# Mutations in a minibinder against a Venatoribacter cucullus helicase

The target was a helicase from Venatoribacter cucullus, possibly a single domain of it.

Target sequence: MKFPLLLWALSLLMKKAARNNPDFRKQLEGKDFAFQLQTADGGIVRQFVVANNSIRSKRKAHSNPAFTISFKNADTGLRILTSKDKNAFMRAIQEKDIAISGDLSLVMWFQSVSKYLKPSKKK

Starting binder sequence: DDEDEFEDFDEEEMEEIVDEAQEAAERMWEELLEGDEDEESYGPFAYILIVAEAIIEIARRRKAQ

Structure prediction before any mutation:
Amino acid sequence: MKFPLLLWALSLLMKKAARNNPDFRKQLEGKDFAFQLQTADGGIVRQFVVANNSIRSKRKAHSNPAFTISFKNADTGLRILTSKDKNAFMRAIQEKDIAISGDLSLVMWFQSVSKYLKPSKKK
Amino acid sequence: DDEDEFEDFDEEEMEEIVDEAQEAAERMWEELLEGDEDEESYGPFAYILIVAEAIIEIARRRKAQ
């Protein structure tokens, strides 16, 4: 199943970027919070802790995440996160394929930092 | 879970695996973009999935040696 692998690879790339990418490191300044991505039935869960200009992650629910994004199931999560439609995330919320709880400004932060995990492109 | 299969790699080994996986994924990503598609037509984590699959391939290769 690809969804747990996607979450795992995300954690590895965030850890690497926190060490080696100055632009990503700027996005971590002053941050001290945890978030988690999961499926609605709790079958897949991964926590991410942003603290001390670093990233930690475990396949375990966090006791106090600042936000949680719950995908209906693993296939839905994979489809939404890899979709070619830039509106897929918002549409998924409207269709109840995603439930978000917690600090929406940090959810937006999370979405914005994903660009630092891809190869640089000439602009 | 494929992640459990590779938890015995130490931090330096995992960094090497991730670096190698990213090099492979960047080549695959560039080939994908050479078509009529551009980067904006892919979701934010499409590249990360390519990296994930490359990590698995490389880690299995190292474990088999």

All structures and changes in binding described here were computed, and none was confirmed by measurement.

1. Predicted binding by the mutant with phenylalanine 45 to valine and alanine 52 to tyrosine fell far below that of the reference, initially the starting design. In binder helix 3, Phe45 had nestled among the target's Leu6, Leu10, Leu81, Phe110 and Ser114, while Ala52 lay against target Leu5. The mutant could not be placed reliably on the target. Valine may have underfilled a hydrophobic pocket, or tyrosine may have crowded a tight spot.

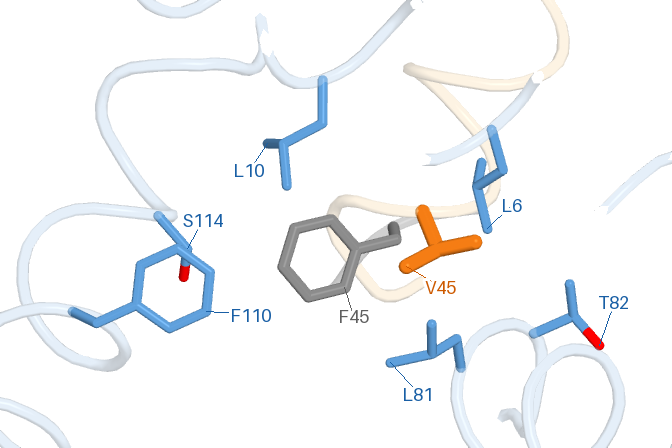
Phenylalanine 45 to valine near target Leu6, Leu10, Leu81 and Phe110, with the old side chain gray, the new one orange and target residues blue. Dashes in these pictures mark polar contacts in a single prediction; only those that persist from model to model count as bonds in the text.

2. With glutamate 39 to glutamine and isoleucine 55 to glutamate, modelled binding dropped sharply. Binder loop residue 39 traded its salt bridge to target Lys118 for a backbone hydrogen bond and contact with target Lys121. In helix 3, Glu55 still met target Trp8, but put a charge where a hydrophobic side chain had been, a plausible cost. Binder Gly43 and Phe45 also lost backbone hydrogen bonds to target Ser83 and Leu81.

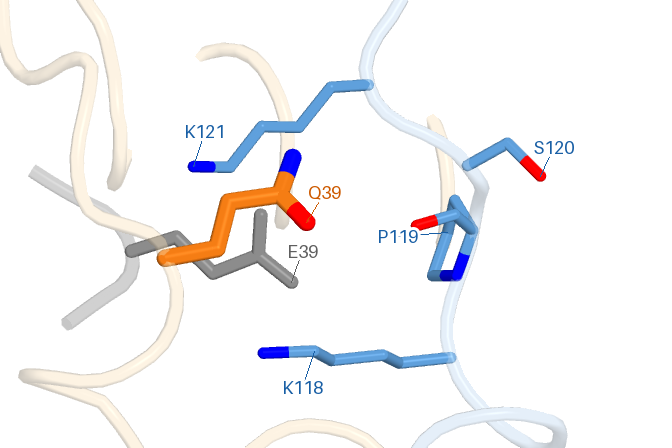
Glutamate 39 to glutamine, with target Lys118, Pro119, Ser120 and Lys121.

3. Aspartate 19 to tyrosine together with leucine 49 to serine appeared, in the prediction, to compromise binding. In binder helix 2, Tyr19 only grazed target Lys16, with which the aspartate had formed a salt bridge. In helix 3, Leu49 had reached the target's Lys2, Leu78 and Thr82, whereas the small, polar serine kept only Thr82. Either loss could have been responsible.

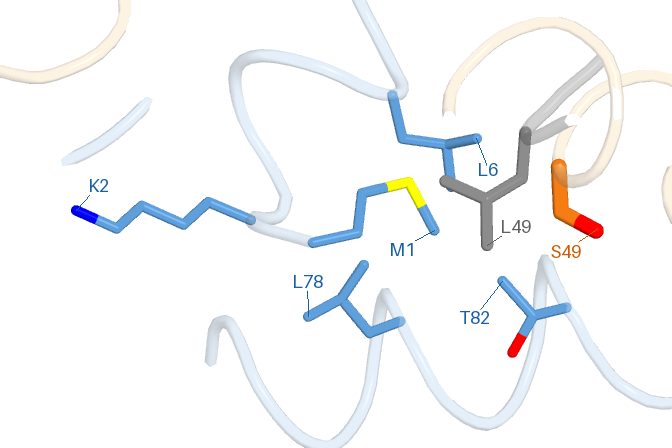
Leucine 49 to serine, with target Lys2, Leu6, Leu78 and Thr82.

4. For tyrosine 47 to isoleucine, the computed outcome was negative for binding relative to the reference. From binder helix 3, the tyrosine had lain along target Leu117, Lys118 and Pro119. Isoleucine lost Leu117, the binder shifted, and its Trp29 left target Pro119. The long, flat ring probably covered this stretch better than a short, branched side chain could.

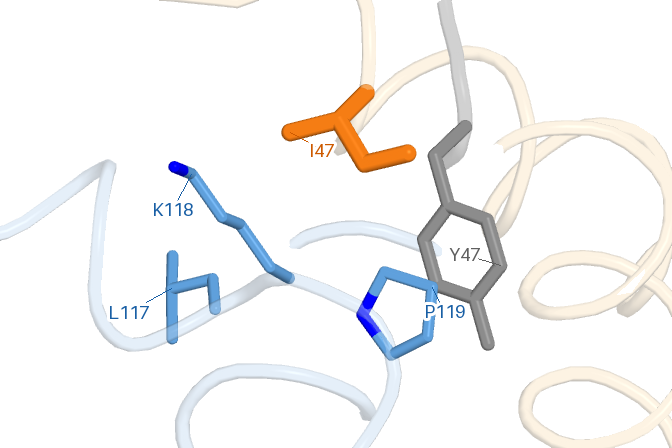
Tyrosine 47 to isoleucine, with target Leu117, Lys118 and Pro119.

5. The predicted effect on affinity of phenylalanine 6 to tyrosine with tyrosine 47 to leucine was detrimental. Tyr6, in binder helix 1, kept target Trp8 and added Leu5, but binder Leu47 retained only target Lys118. The pose moved again, and binder Glu3 lost target Trp8 and Arg46. This agreed with a need for the ring at position 47, although Tyr6 may have contributed.

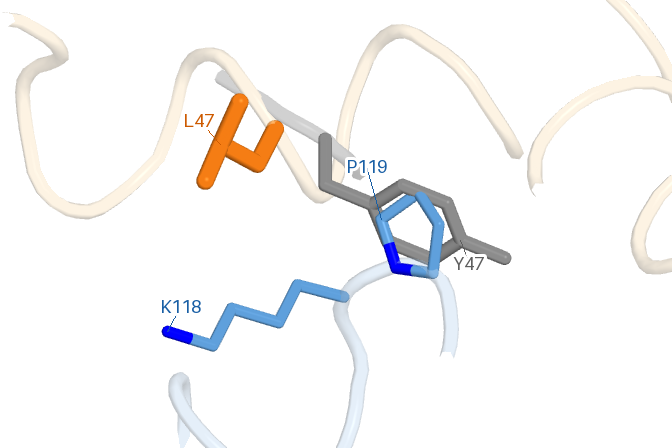
Tyrosine 47 to leucine near target Lys118 and Pro119, with the old binder laid onto the new pose.

6. With glutamate 3 to glycine, the target was expected to be held more weakly. Glu3, in binder helix 1, had rested against target Trp8 and Arg59, hydrogen bonded to Trp8 and formed salt bridges with target Arg46 and Arg59. Glycine, lacking a side chain, merely brushed Arg59 and may also have loosened the helix.

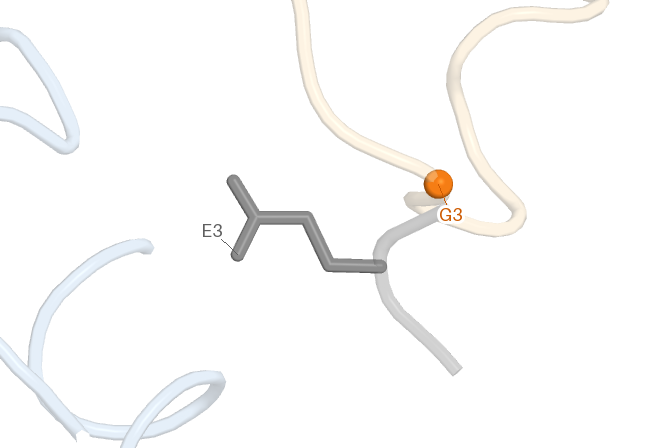
Glutamate 3 to glycine, with the old binder laid onto the new pose and no target residue close enough to draw.

7. Predicted binding by the glutamate 3 to valine mutant resembled that of the reference. Valine gave up the hydrogen bond and salt bridges but made nonpolar contact with the target's Pro4, Leu5, Trp8 and Arg59. Set beside the glycine result, this suggested that the position needed a side chain against the target, but not necessarily a charged one. The reference kept Glu3.

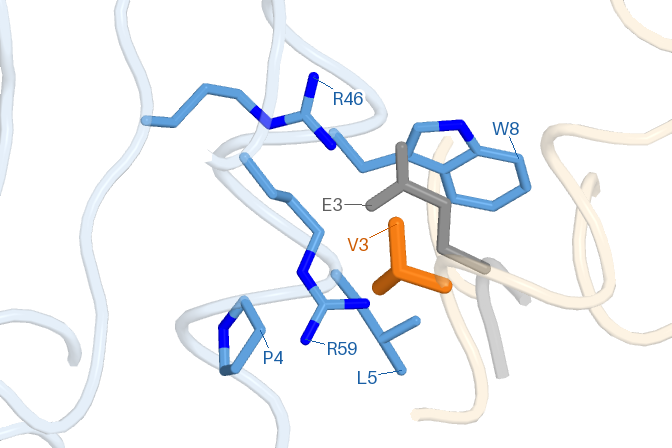
Glutamate 3 to valine, with target Pro4, Leu5, Trp8, Arg46 and Arg59.

8. With aspartate 2 to serine and alanine 46 to methionine, modelled binding rose, and this mutant became the reference. In binder helix 3, Ala46 had scarcely reached target Leu81 and Thr82, whereas the longer methionine settled against Thr82. Ser2, in helix 1, touched target Leu5 more lightly than the aspartate had, and binder Asp1 lost its salt bridge to target Arg59. Filling the space beside Thr82 was a plausible benefit, but neither mutation was tested alone.

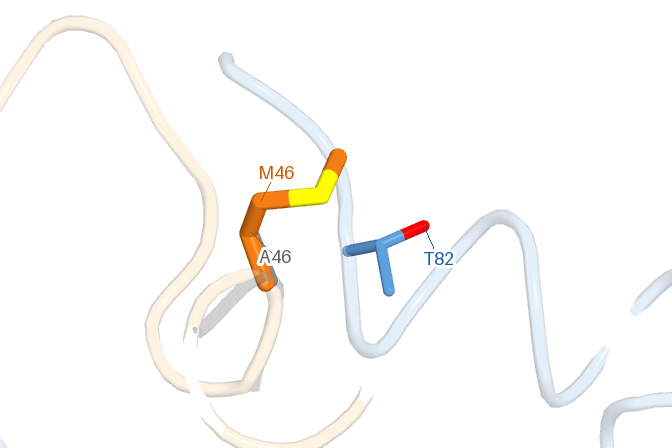
Alanine 46 to methionine, with target Thr82.

9. Glutamate 30 to phenylalanine appeared to boost predicted binding and was carried into the reference. Glu30, in binder helix 2, had made no lasting contact. The ring lay against target Pro119 and Lys121, probably burying nonpolar surface on the proline and the lysine's stem. Binder Pro44 gained target Ser114 and Lys115, and binder Asp36 paired with target Lys84. The salt bridge from binder Glu39 and the backbone hydrogen bonds from Gly43 and Phe45 disappeared, so these seemed dispensable.

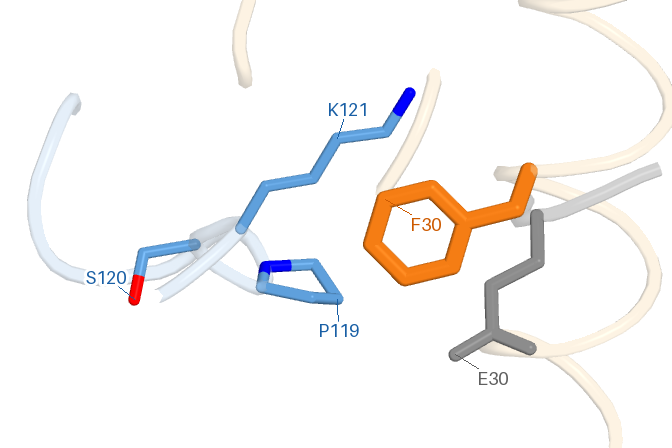
Glutamate 30 to phenylalanine, with target Pro119, Ser120 and Lys121.

10. For aspartate 1 to serine with leucine 49 to phenylalanine, the computed outcome was strongly negative for binding. Neither residue at the binder's N-terminus held a steady contact, and Phe49 met the same target residues as the leucine: Lys2, Leu78 and Thr82. However, binder Phe45 lost target Leu6, and binder Pro44 lost target Lys115. The larger ring may have disturbed the seating of helix 3, though the contacts did not explain the size of the drop.

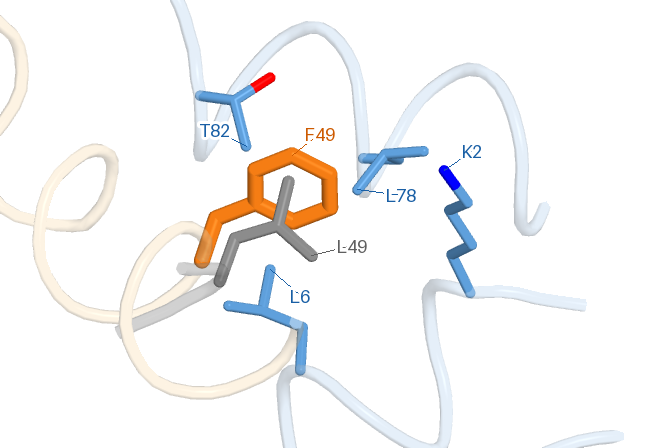
Leucine 49 to phenylalanine, with target Lys2, Leu6, Leu78 and Thr82.

11. No effect on affinity was expected from serine 2 to alanine with glutamate 26 to arginine, and neither was kept. Binder Ala2 lost the serine's contact with target Leu5. Arg26, in binder helix 2, stayed against target Pro119 and added a hydrogen bond to the backbone of target Ser120. The site seemed to accept a long side chain of either charge, unless the two mutations offset each other.

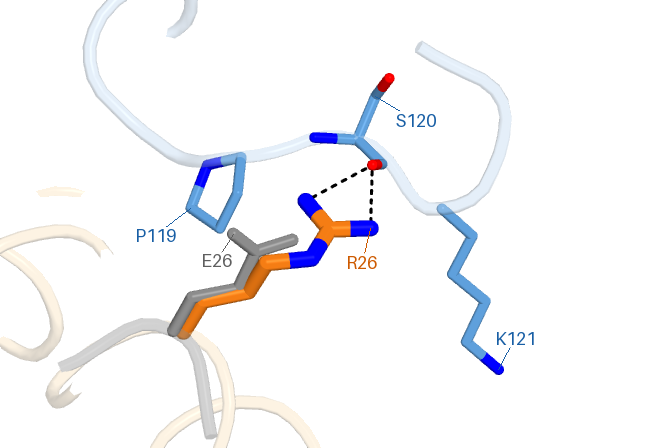
Glutamate 26 to arginine, with target Pro119, Ser120 and Lys121.

12. With glutamine 22 to methionine, the target was predicted to be held less tightly. Both side chains reached from binder helix 2 to target Leu13 and Lys16, but only glutamine hydrogen bonded to the lysine. Binder Val18 also lost target Leu12. New contacts, from binder Glu15 to target Lys16 and binder Tyr47 to target Leu13, apparently did not compensate. A polar tip seemed to suit this border between hydrophobic and charged surface.

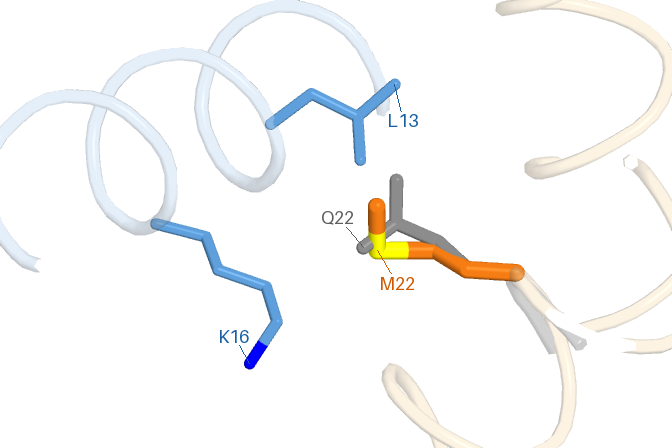
Glutamine 22 to methionine, with target Leu13 and Lys16.

13. Computed binding by the glutamate 40 to aspartate mutant was similar to that of the reference, which stayed unchanged. Glu40, in the binder loop between helices 2 and 3, had no consistent partner, and aspartate only skimmed target Lys86. Shortening a peripheral side chain while keeping its charge seemed to matter little.

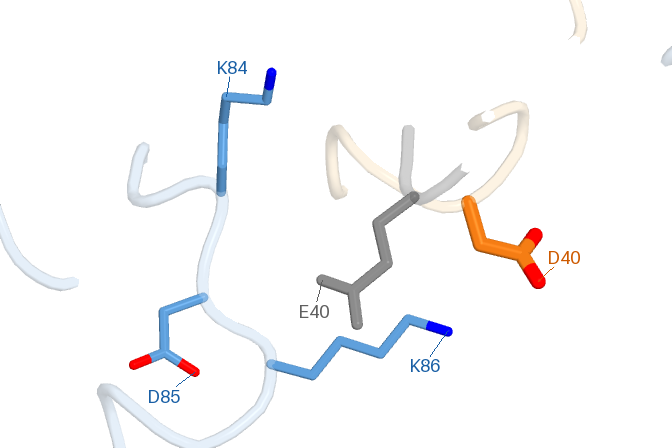
Glutamate 40 to aspartate, with target Lys84, Asp85 and Lys86.

14. With aspartate 4 to glutamate, modelled binding held steady, and the mutation was not adopted. This residue in binder helix 1 kept its salt bridge to target Arg59, and the longer glutamate also leaned against the arginine. Either acid apparently served this loop residue of the target.

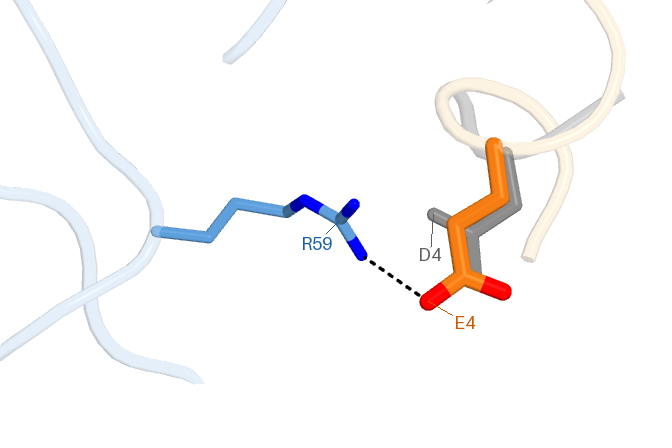
Aspartate 4 to glutamate, with target Arg59.

15. Leucine 49 to phenylalanine, this time alone, appeared to weaken predicted binding. The ring kept target Leu78 and Thr82 but exchanged Lys2 for Met1. Binder Phe45 again lost target Leu6, and binder Pro44 lost target Ser114 and Lys115. This isolated a cost of phenylalanine, probably because its bulk unsettled the start of helix 3.

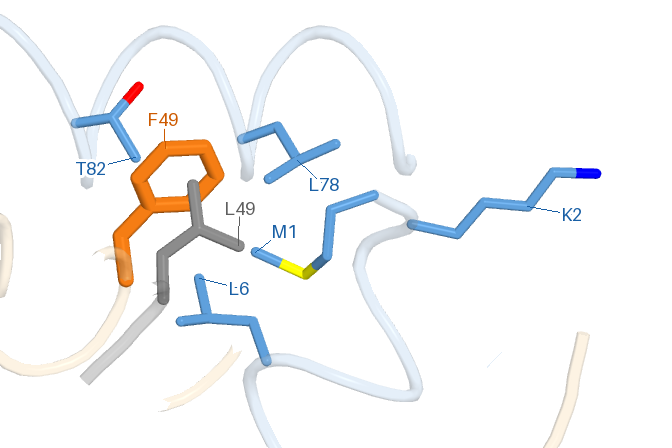
Leucine 49 to phenylalanine, with target Met1, Lys2, Leu6, Leu78 and Thr82.

16. Combining aspartate 4 to glutamate with leucine 49 to phenylalanine gave a computed outcome that was negative for binding. Binder Glu4 kept the salt bridge to target Arg59, while binder Phe49 again met target Met1, Leu78 and Thr82, and binder Pro44 lost target Ser114 and Lys115. Since Glu4 had been neutral alone, the phenylalanine was the likely cause.

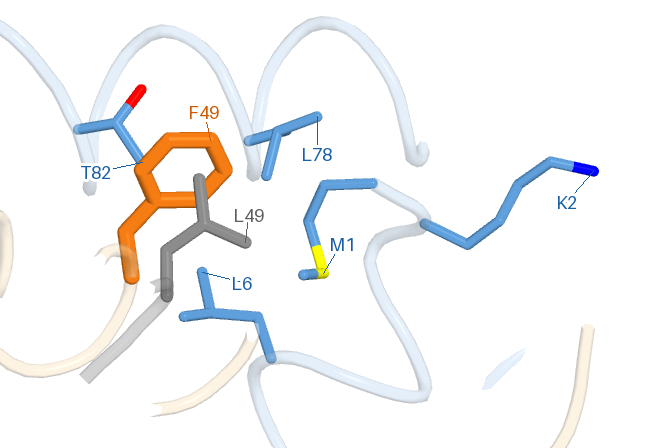
Leucine 49 to phenylalanine in the double mutant, with target Met1, Lys2, Leu6, Leu78 and Thr82.

17. The predicted effect on affinity of methionine 14 to phenylalanine with proline 44 to glycine was severely detrimental. Phe14, in binder helix 2, kept target Trp8 and added Leu12, which binder Val18 lost. Pro44 had rested against target Ser114, Lys115 and Lys118, whereas glycine made only glancing contact with target Leu81 and Lys118. Losing proline's surface and rigidity at the start of helix 3 may have hurt, but so may the added bulk at position 14.

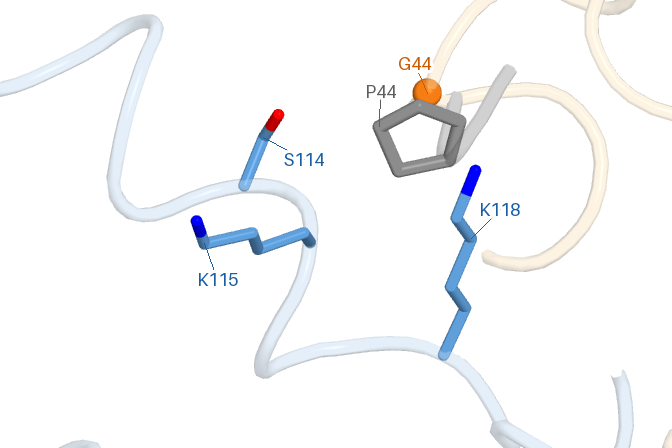
Proline 44 to glycine, with target Ser114, Lys115 and Lys118.

The best design was mutant 9, which carried aspartate 2 to serine, glutamate 30 to phenylalanine and alanine 46 to methionine. It was predicted to bind far better than the starting design, with a confidently modelled interface.

Final binder sequence: DSEDEFEDFDEEEMEEIVDEAQEAAERMWFELLEGDEDEESYGPFMYILIVAEAIIEIARRRKAQ

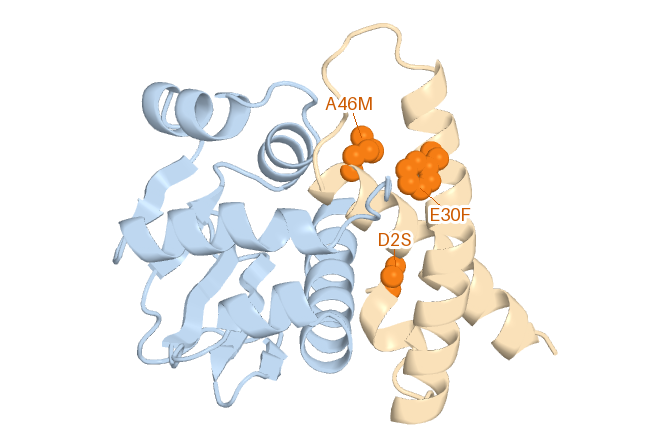
The final complex, with the target pale blue, the binder pale orange and side chains that differ from the start as orange spheres.

The predictions favored a binder with a closely fitted hydrophobic face on helix 3. Its Phe45, Ile48 and Leu49 covered the target's leucine-rich helices, and Ala52, Ile55 and Ile56 continued toward target Leu5 and Trp8. Leucine at 49 outperformed phenylalanine, and a serine mutant there also fared worse. Around target Pro119, the predictions favored aromatic rings at binder positions 30 and 47. At the margins they favored a hydrogen-bonding Gln22 beside target Lys16 and a side chain at binder position 3, either glutamate or valine, against target Trp8 and Arg59. Either acid served at binder positions 4 and 40.

The clearest mutations to avoid were glycine at 3, isoleucine at 47, methionine at 22 and phenylalanine at 49. The largest predicted losses came from double mutants, each of which altered helix 3, so they argued more tentatively against shrinking Pro44 or Phe45, enlarging Ala52 or placing a charge at 55.